# Side-chain swaps in a nanobody against a Devosia DUF6894 protein

Target, a DUF6894 domain-containing protein from Devosia (possibly a single domain of it): MPRYFFHVVNGEFLPDAEGMEIDALDRVKAEAIRVAGEMIRDQGFKLWQTGRYDMYVVDEQNRTQLKLSFEAEDLTGELSGEPDTAMKGTG

Starting nanobody (VHH): EVQLVESGGGLVQPGRSLTLSCAASGFTVSTYVMGWYRQAPGKQRELVALIWNNFTLYADSVKGRFTISRDNAKNSIYLQMNSLRPEDTALYYCAKSPSDNKKFSINDAVYWGQGTQVTVSS

The site covers the target's strand and loop residues from His7 to Ala17, along with Tyr56, Val58, Asn62 and Thr64. Target Phe13 is surrounded by binder Val33 from CDR1, Leu50, Trp52 and Phe55 from CDR2, and Phe104 from CDR3. CDR3 also forms backbone hydrogen bonds with target Gly11 and Phe13. Numbering runs sequentially along each chain and follows no antibody scheme.

All structures and binding outcomes here are computed, and none has been measured. Each variant is built on the best design so far, called the parent, and compared with it.

## CDR2 and the strand contact of CDR3

Variant 1 carries N54A and K102G. Binder Asn54 rests against target Asn62 and makes a backbone hydrogen bond to it, while binder Lys102 grazes target Pro15. The variant is predicted to bind about as well as the parent, which stays. Ala54 keeps the contact without the hydrogen bond. Elsewhere, binder Ile106 reaches target Phe13, and binder Lys103 loses its packing and salt bridge with target Glu12. These changes may be minor or may offset one another.

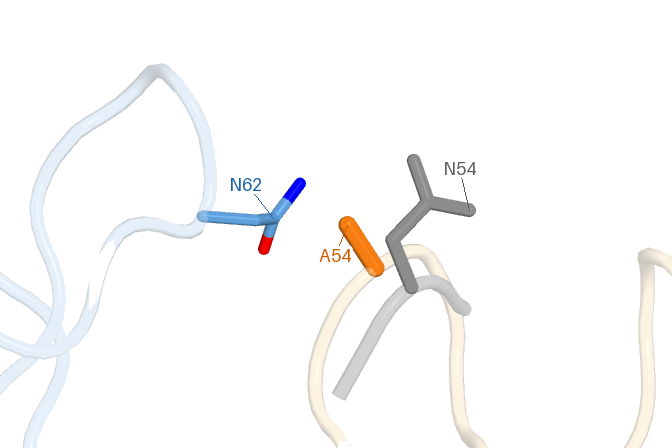
N54A beside target Asn62, with the old side chain in gray, the new one in orange and the target in blue. Each close-up shows one of several predicted models, with close polar atoms joined by dashes; the discussion ignores those that don't recur across predictions.

Variant 2 combines L50D and S105N. Binder Leu50 sits against target Phe13, and binder Ser105 skims target Gly11 and Glu12. As a result of the pair, much predicted affinity is lost. The model finds no reliable placement for the binder. Burying a carboxylate beside a phenyl ring is a likely cost, since aspartate would shed water without gaining a polar partner.

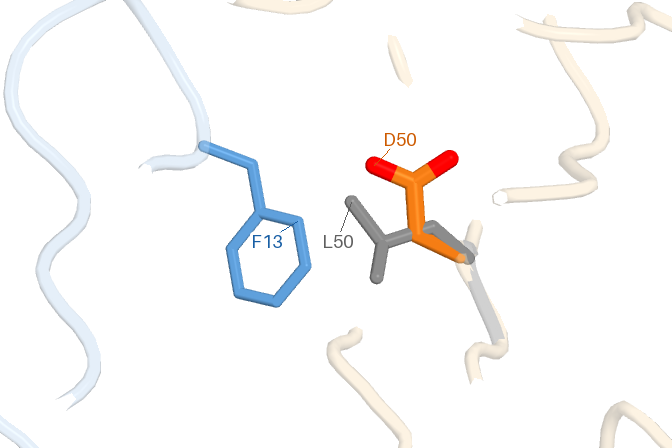
L50D near target Phe13, overlaid on the parent's pose.

Variant 3 pairs S105N with W52L. Binder Trp52 spans target His7, Phe13, Pro15 and Ala17. The model estimates that these swaps diminish binding. Leu52 only brushes His7 and Pro15, while binder Asn105 settles against target Glu12. Leucine probably cannot cover the surface that the broad indole ring does.

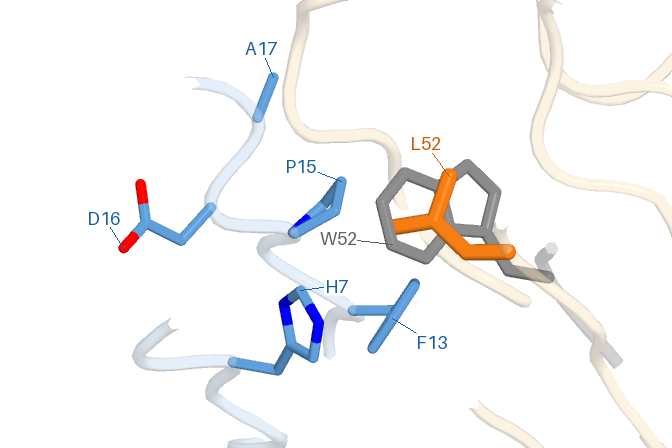
W52L with target His7, Phe13, Pro15, Asp16 and Ala17.

Variant 4 makes F55V and N101Y. Binder Phe55 lies among target His7, Phe13, Tyr56 and Val58, whereas binder Asn101 has no consistent partner. Predicted effect on the binder's hold: far looser. No dependable complex emerges. Valine is hydrophobic but may be too short to bridge these residues, and the new tyrosine could also contribute.

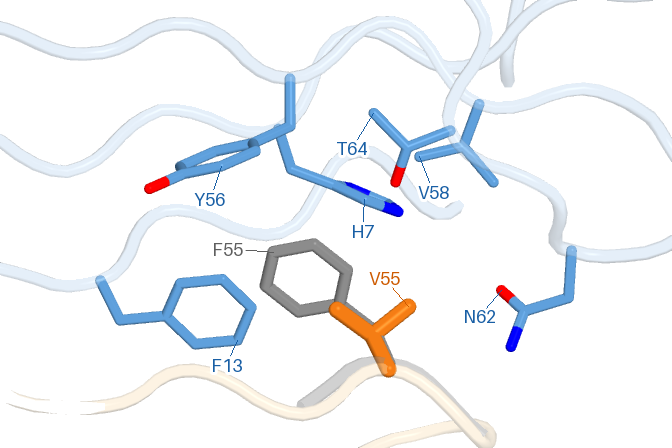
F55V on the parent's pose, among target His7, Phe13, Tyr56 and Val58.

Variant 5 introduces I106Q and N107L. Binder Ile106 touches target Gly11 and Glu12 and pairs its backbone with Gly11, which binder Asn107 just reaches. Incorporating both swaps is expected to reduce affinity. The binder's position becomes uncertain. Isoleucine's branched side chain favors an extended backbone, so replacing it may unsettle the pairing.

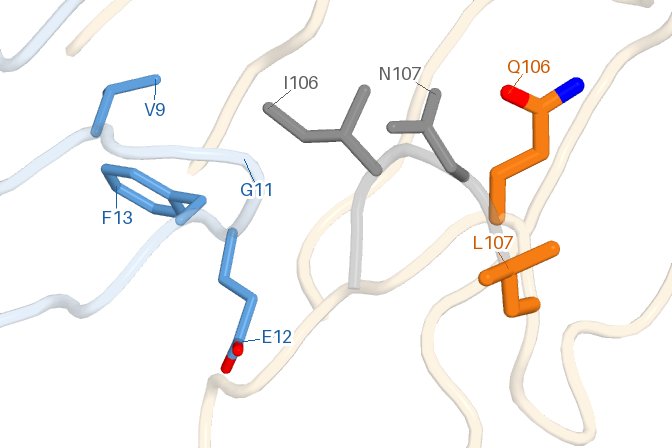
I106Q and N107L on the parent's pose, beside target Val9, Gly11, Glu12 and Phe13.

Variant 6 carries F55I and L57T. Binder Leu57 contacts target Val9 and Tyr56, sharing the latter with binder Phe55. The variant is predicted to bind far worse, and the starting design remains the parent. Its contacts cannot be assigned with confidence, but shrinking both side chains plausibly strips hydrophobic cover from the target's strands.

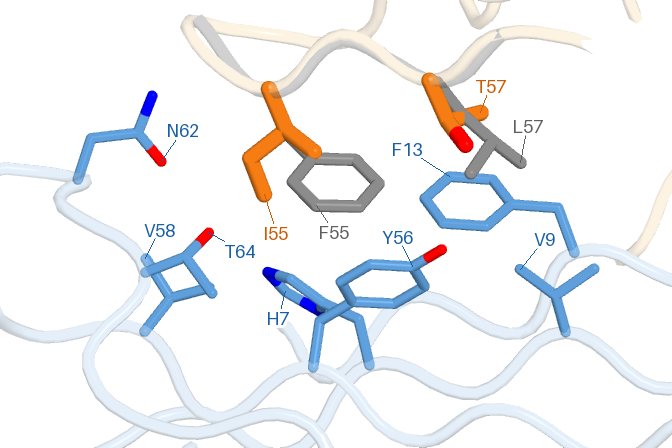
F55I and L57T on the parent's pose, with target His7, Val9, Phe13, Tyr56 and Val58.

## Around target Phe13 and Pro15

Variant 7 combines V33T and K102G. Binder Val33 touches target Phe13, and binder Lys102 lies at the edge of target Pro15. The pair brings a large gain in predicted affinity, and both swaps pass into the new parent.

Thr33 still meets Phe13, Gly102 lightly touches Phe13 and Pro15, and binder Lys103 stops packing against target Glu12. These contacts do not explain the gain. Threonine adds a hydroxyl to a valine-like shape, and glycine may let CDR3 bend more easily. K102G gave no net benefit alongside N54A, but neither swap is tested alone, so the credit belongs to the pair.

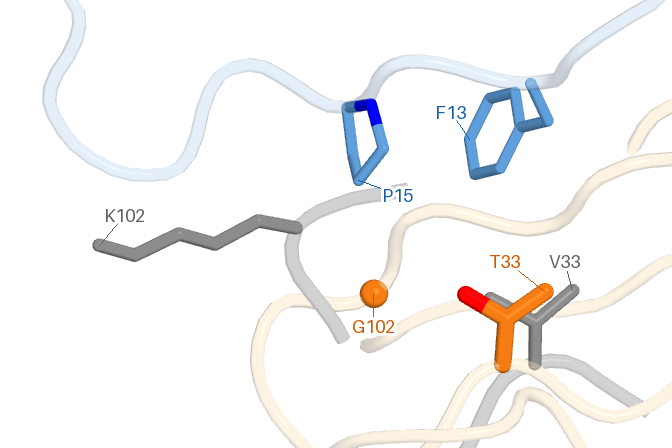
V33T and K102G with target Phe13 and Pro15.

Variant 8 makes F55L and K103F. Binder Phe55 bridges target His7, Phe13, Tyr56 and Val58, and binder Lys103 leans on target Leu14. The model estimates sharply diminished binding. It offers no trustworthy arrangement of the chains. Leucine may be a poor substitute for a flat ring, and K103F also removes a positive charge near target Glu12.

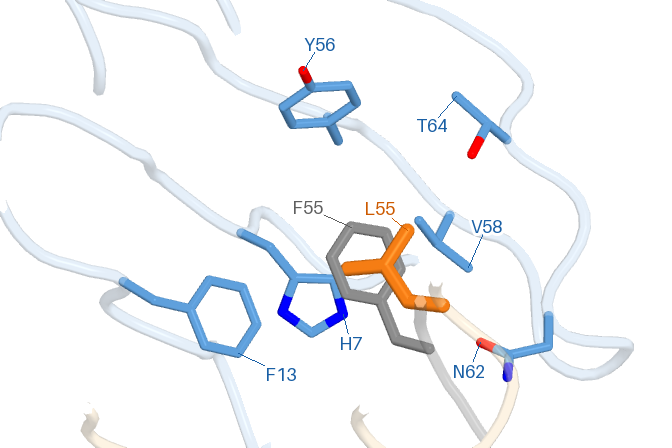
F55L with target His7, Phe13, Tyr56 and Val58.

Variant 9 introduces G102A and F104G. Binder Gly102 skims target Phe13 and Pro15, while binder Phe104 holds Phe13 through packing and a backbone hydrogen bond. Modelled effect on the hold: much looser.

Ala102 presses on Pro15, but Gly104 hardly reaches Phe13 and loses the hydrogen bond. Binder Lys103 also leaves target Leu14, and binder Ile106 loses both its bond and its packing with target Gly11. Losses this widespread suggest that a flexible glycine at 104 disrupts the whole paired segment, though Ala102 may share the blame.

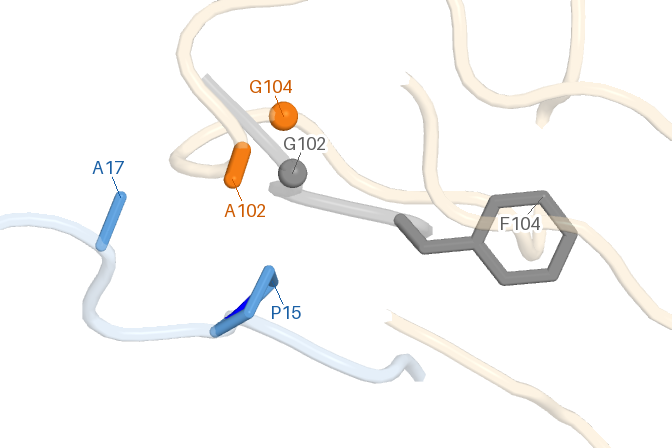
F104G and G102A near target Pro15 and Ala17, with the parent overlaid on the variant's pose.

Variant 10 pairs W52I with L57W. Binder Trp52 covers target His7, Phe13, Pro15 and Ala17, and binder Leu57 now rests on target Tyr56 alone. Incorporating the pair is expected to reduce affinity greatly. The docking is unresolved. An indole at 57 apparently cannot make up for one removed at 52, and it may add crowding.

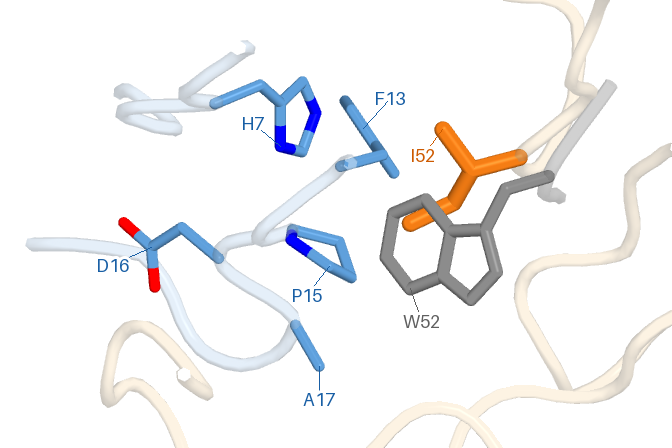
W52I with target His7, Phe13, Pro15, Asp16 and Ala17.

Variant 11 carries L50F and K103R. Binder Leu50 contacts target Phe13, and binder Lys103 contacts target Leu14. The variant is predicted to bind better and becomes the parent, retaining Thr33 and Gly102.

Phe50 lies against Phe13, which binder Thr33 no longer packs against. Arg103 keeps Leu14 and forms a salt bridge with target Glu12. Ring-to-ring packing and arginine's longer reach are both plausible benefits, though their shares cannot be separated here.

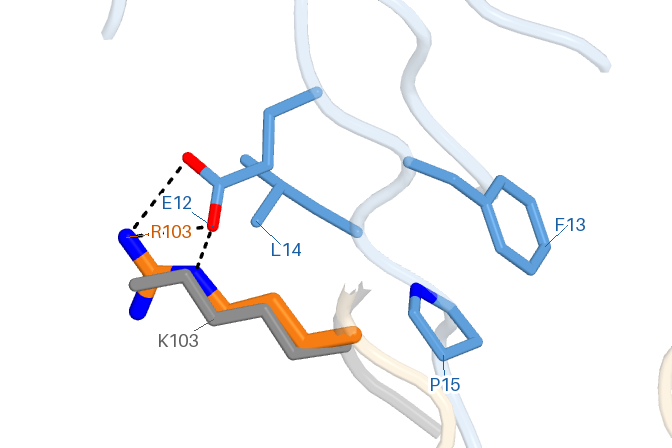
K103R with target Glu12, Phe13, Leu14 and Pro15.

## The Tyr56 patch and the rim of the site

Variant 12 combines F55S and L57I. Both original binder residues touch target Tyr56, and Phe55 also reaches target His7, Phe13 and Val58. With these swaps, a great deal of predicted affinity is lost. The model cannot place the binder securely. Trading a large ring for a small polar serine seems the likelier cause, although isoleucine's different branching could matter.

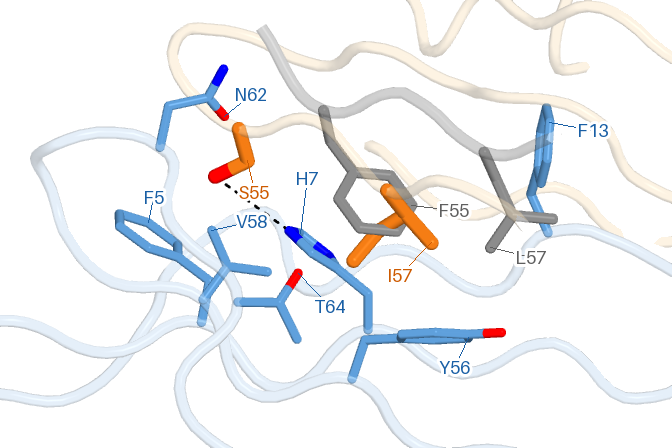
F55S and L57I with target Phe5, His7, Phe13, Tyr56 and Val58.

Variant 13 makes Y58V and G102D. Binder Tyr58 has no stable contact with the target, and binder Gly102 grazes target Phe13 and Pro15. The model estimates that binding falls steeply. Binder Val58 likewise has no steady partner, and Asp102 sits against Pro15, so the contacts give no clear explanation. A charge beside proline, lost glycine flexibility or weaker internal support for CDR2 could each contribute.

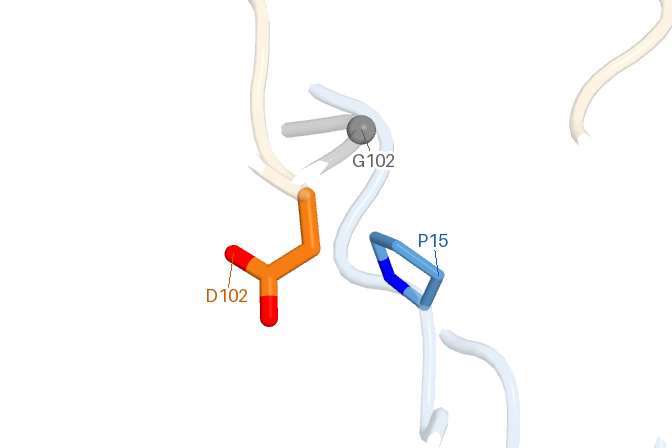
G102D beside target Pro15.

Variant 14 introduces N54A and R103K. Binder Asn54 meets target Asn62, and binder Arg103 engages target Glu12 and Leu14. Computed effect on the hold: neither appreciably tighter nor looser, so the parent keeps Asn54 and Arg103.

Ala54 preserves both the packing and the backbone hydrogen bond, which needs no asparagine side chain. Lys103 retains Leu14 without the salt bridge. This suggests that the bridge is dispensable and hints that Phe50 matters more in variant 11, although N54A clouds the comparison.

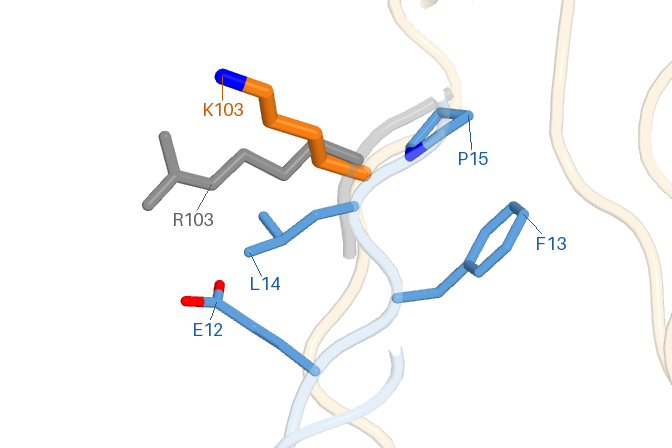
R103K with target Glu12, Phe13, Leu14 and Pro15.

## The aromatic residues of CDR2 and CDR3

Variant 15 pairs F50V with F104M. Both binder rings lie against target Phe13, and Phe104 also bonds to its backbone. Incorporating these swaps is expected to cut affinity heavily. Val50 still touches Phe13, and binder Thr33 regains its contact there. Met104 keeps the hydrogen bond but loses the packing. Backbone pairing thus appears insufficient without good side-chain enclosure of Phe13.

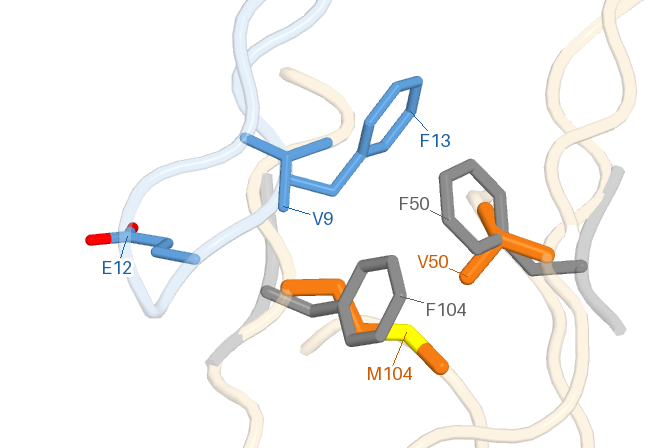
F104M and F50V with target Val9, Glu12 and Phe13.

Variant 16 carries F55V and F104V. These two binder phenylalanines share target Phe13, with Phe55 extending to target His7, Tyr56 and Val58. The variant is predicted to bind much worse. No convincing bound structure results, probably because two short side chains leave too much of the site uncovered.

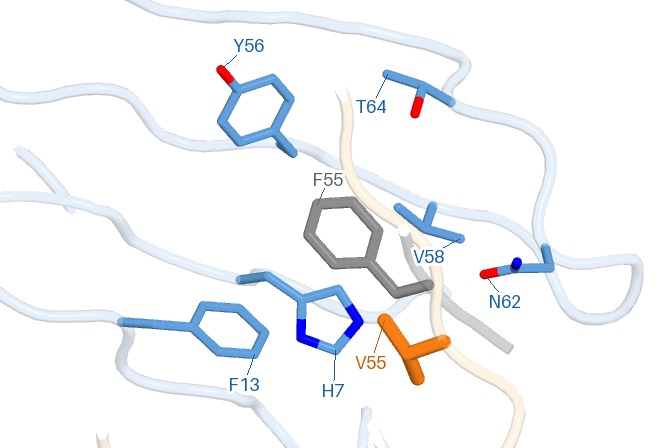
F55V with target His7, Phe13, Tyr56 and Val58.

Variant 17 combines F55P and N101S. Binder Phe55 has the same partners, and binder Asn101 now brushes target Pro15. Predicted affinity drops greatly as a result. The binding geometry is uncertain. Proline removes the aromatic surface and restricts the backbone, which may also distort CDR2.

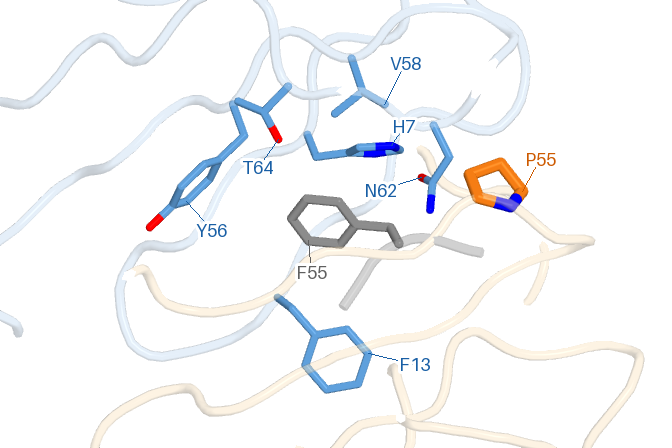
F55P with target His7, Phe13, Tyr56 and Val58.

Variant 18 makes W52M and L57H. Binder Trp52 lies across target His7, Phe13, Pro15 and Ala17, and binder Leu57 meets target Tyr56. The model estimates strongly diminished binding. It settles on no clear orientation. Methionine, like leucine and isoleucine, probably lacks the breadth needed at 52, while histidine brings polarity to a hydrophobic contact.

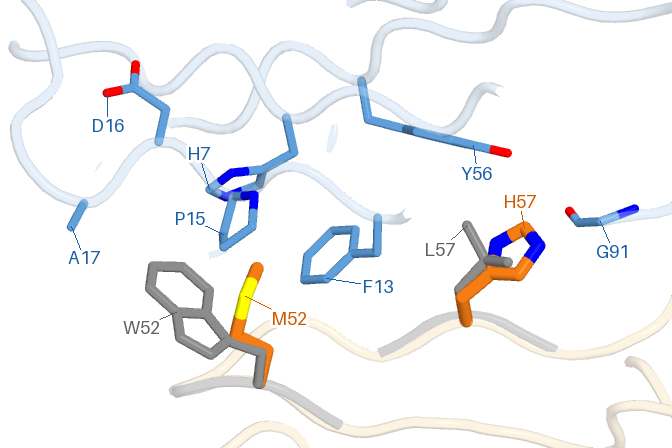
W52M and L57H on the parent's pose, with target His7, Phe13, Pro15, Ala17 and Tyr56.

Variant 19 introduces R103V and F104K. Binder Arg103 contacts target Glu12 and Leu14, and binder Phe104 packs and pairs with target Phe13. Predicted effect on the hold: far looser, and the parent stands. The new contacts cannot be read reliably. Lysine probably suits the nonpolar surroundings of Phe13 poorly, and valine lacks the length and charge of arginine.

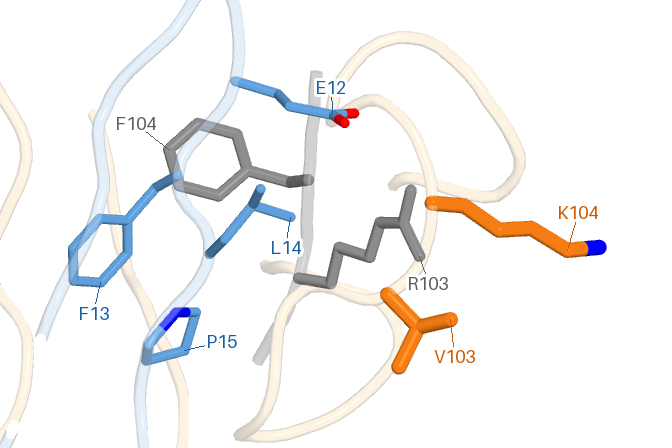
R103V and F104K with target Glu12, Phe13, Leu14 and Pro15.

## The whole interface

The best design is variant 11, carrying V33T, L50F, K102G and K103R. It is predicted to bind far better than the starting nanobody, and its interface is modelled with confidence.

Its sequence: EVQLVESGGGLVQPGRSLTLSCAASGFTVSTYTMGWYRQAPGKQRELVAFIWNNFTLYADSVKGRFTISRDNAKNSIYLQMNSLRPEDTALYYCAKSPSDNGRFSINDAVYWGQGTQVTVSS

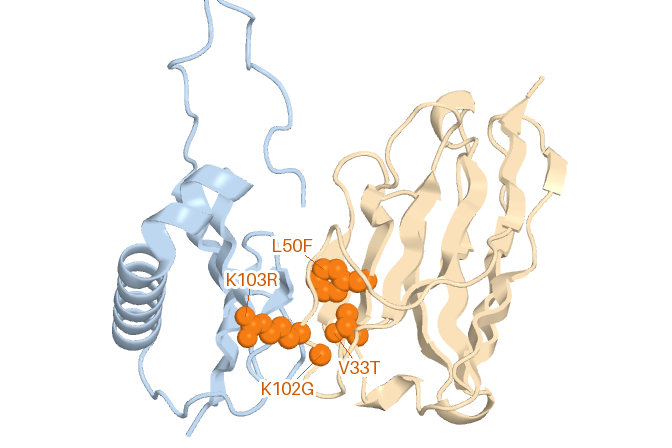
The final complex, with the target in pale blue, the binder in pale orange and the side chains that differ from the start as orange spheres.

The predictions favor an aromatic enclosure of target Phe13, built from binder Phe50, Trp52, Phe55 and Phe104. Trp52 extends that cover toward target Pro15 and Ala17, and Phe55 toward target Tyr56 and Val58, with binder Leu57 adding a hydrophobic contact alongside. They also favor a CDR3 whose Phe104 and Ile106 pair with the backbone of target Phe13 and Gly11.

Around this core, the favored binder has Thr33 together with Gly102, and a long, positive side chain at 103, where arginine and lysine both appear acceptable. Position 54 seems to accept alanine as well as asparagine.

The predictions argue against replacing the binder's rings at 52, 55 or 104 with nonaromatic side chains, even hydrophobic ones. They also disfavor aspartate at 50 or 102 and changes that may loosen the CDR3 pairing. Because every variant carries two swaps, these preferences are firmest where different combinations agree, above all at Phe55.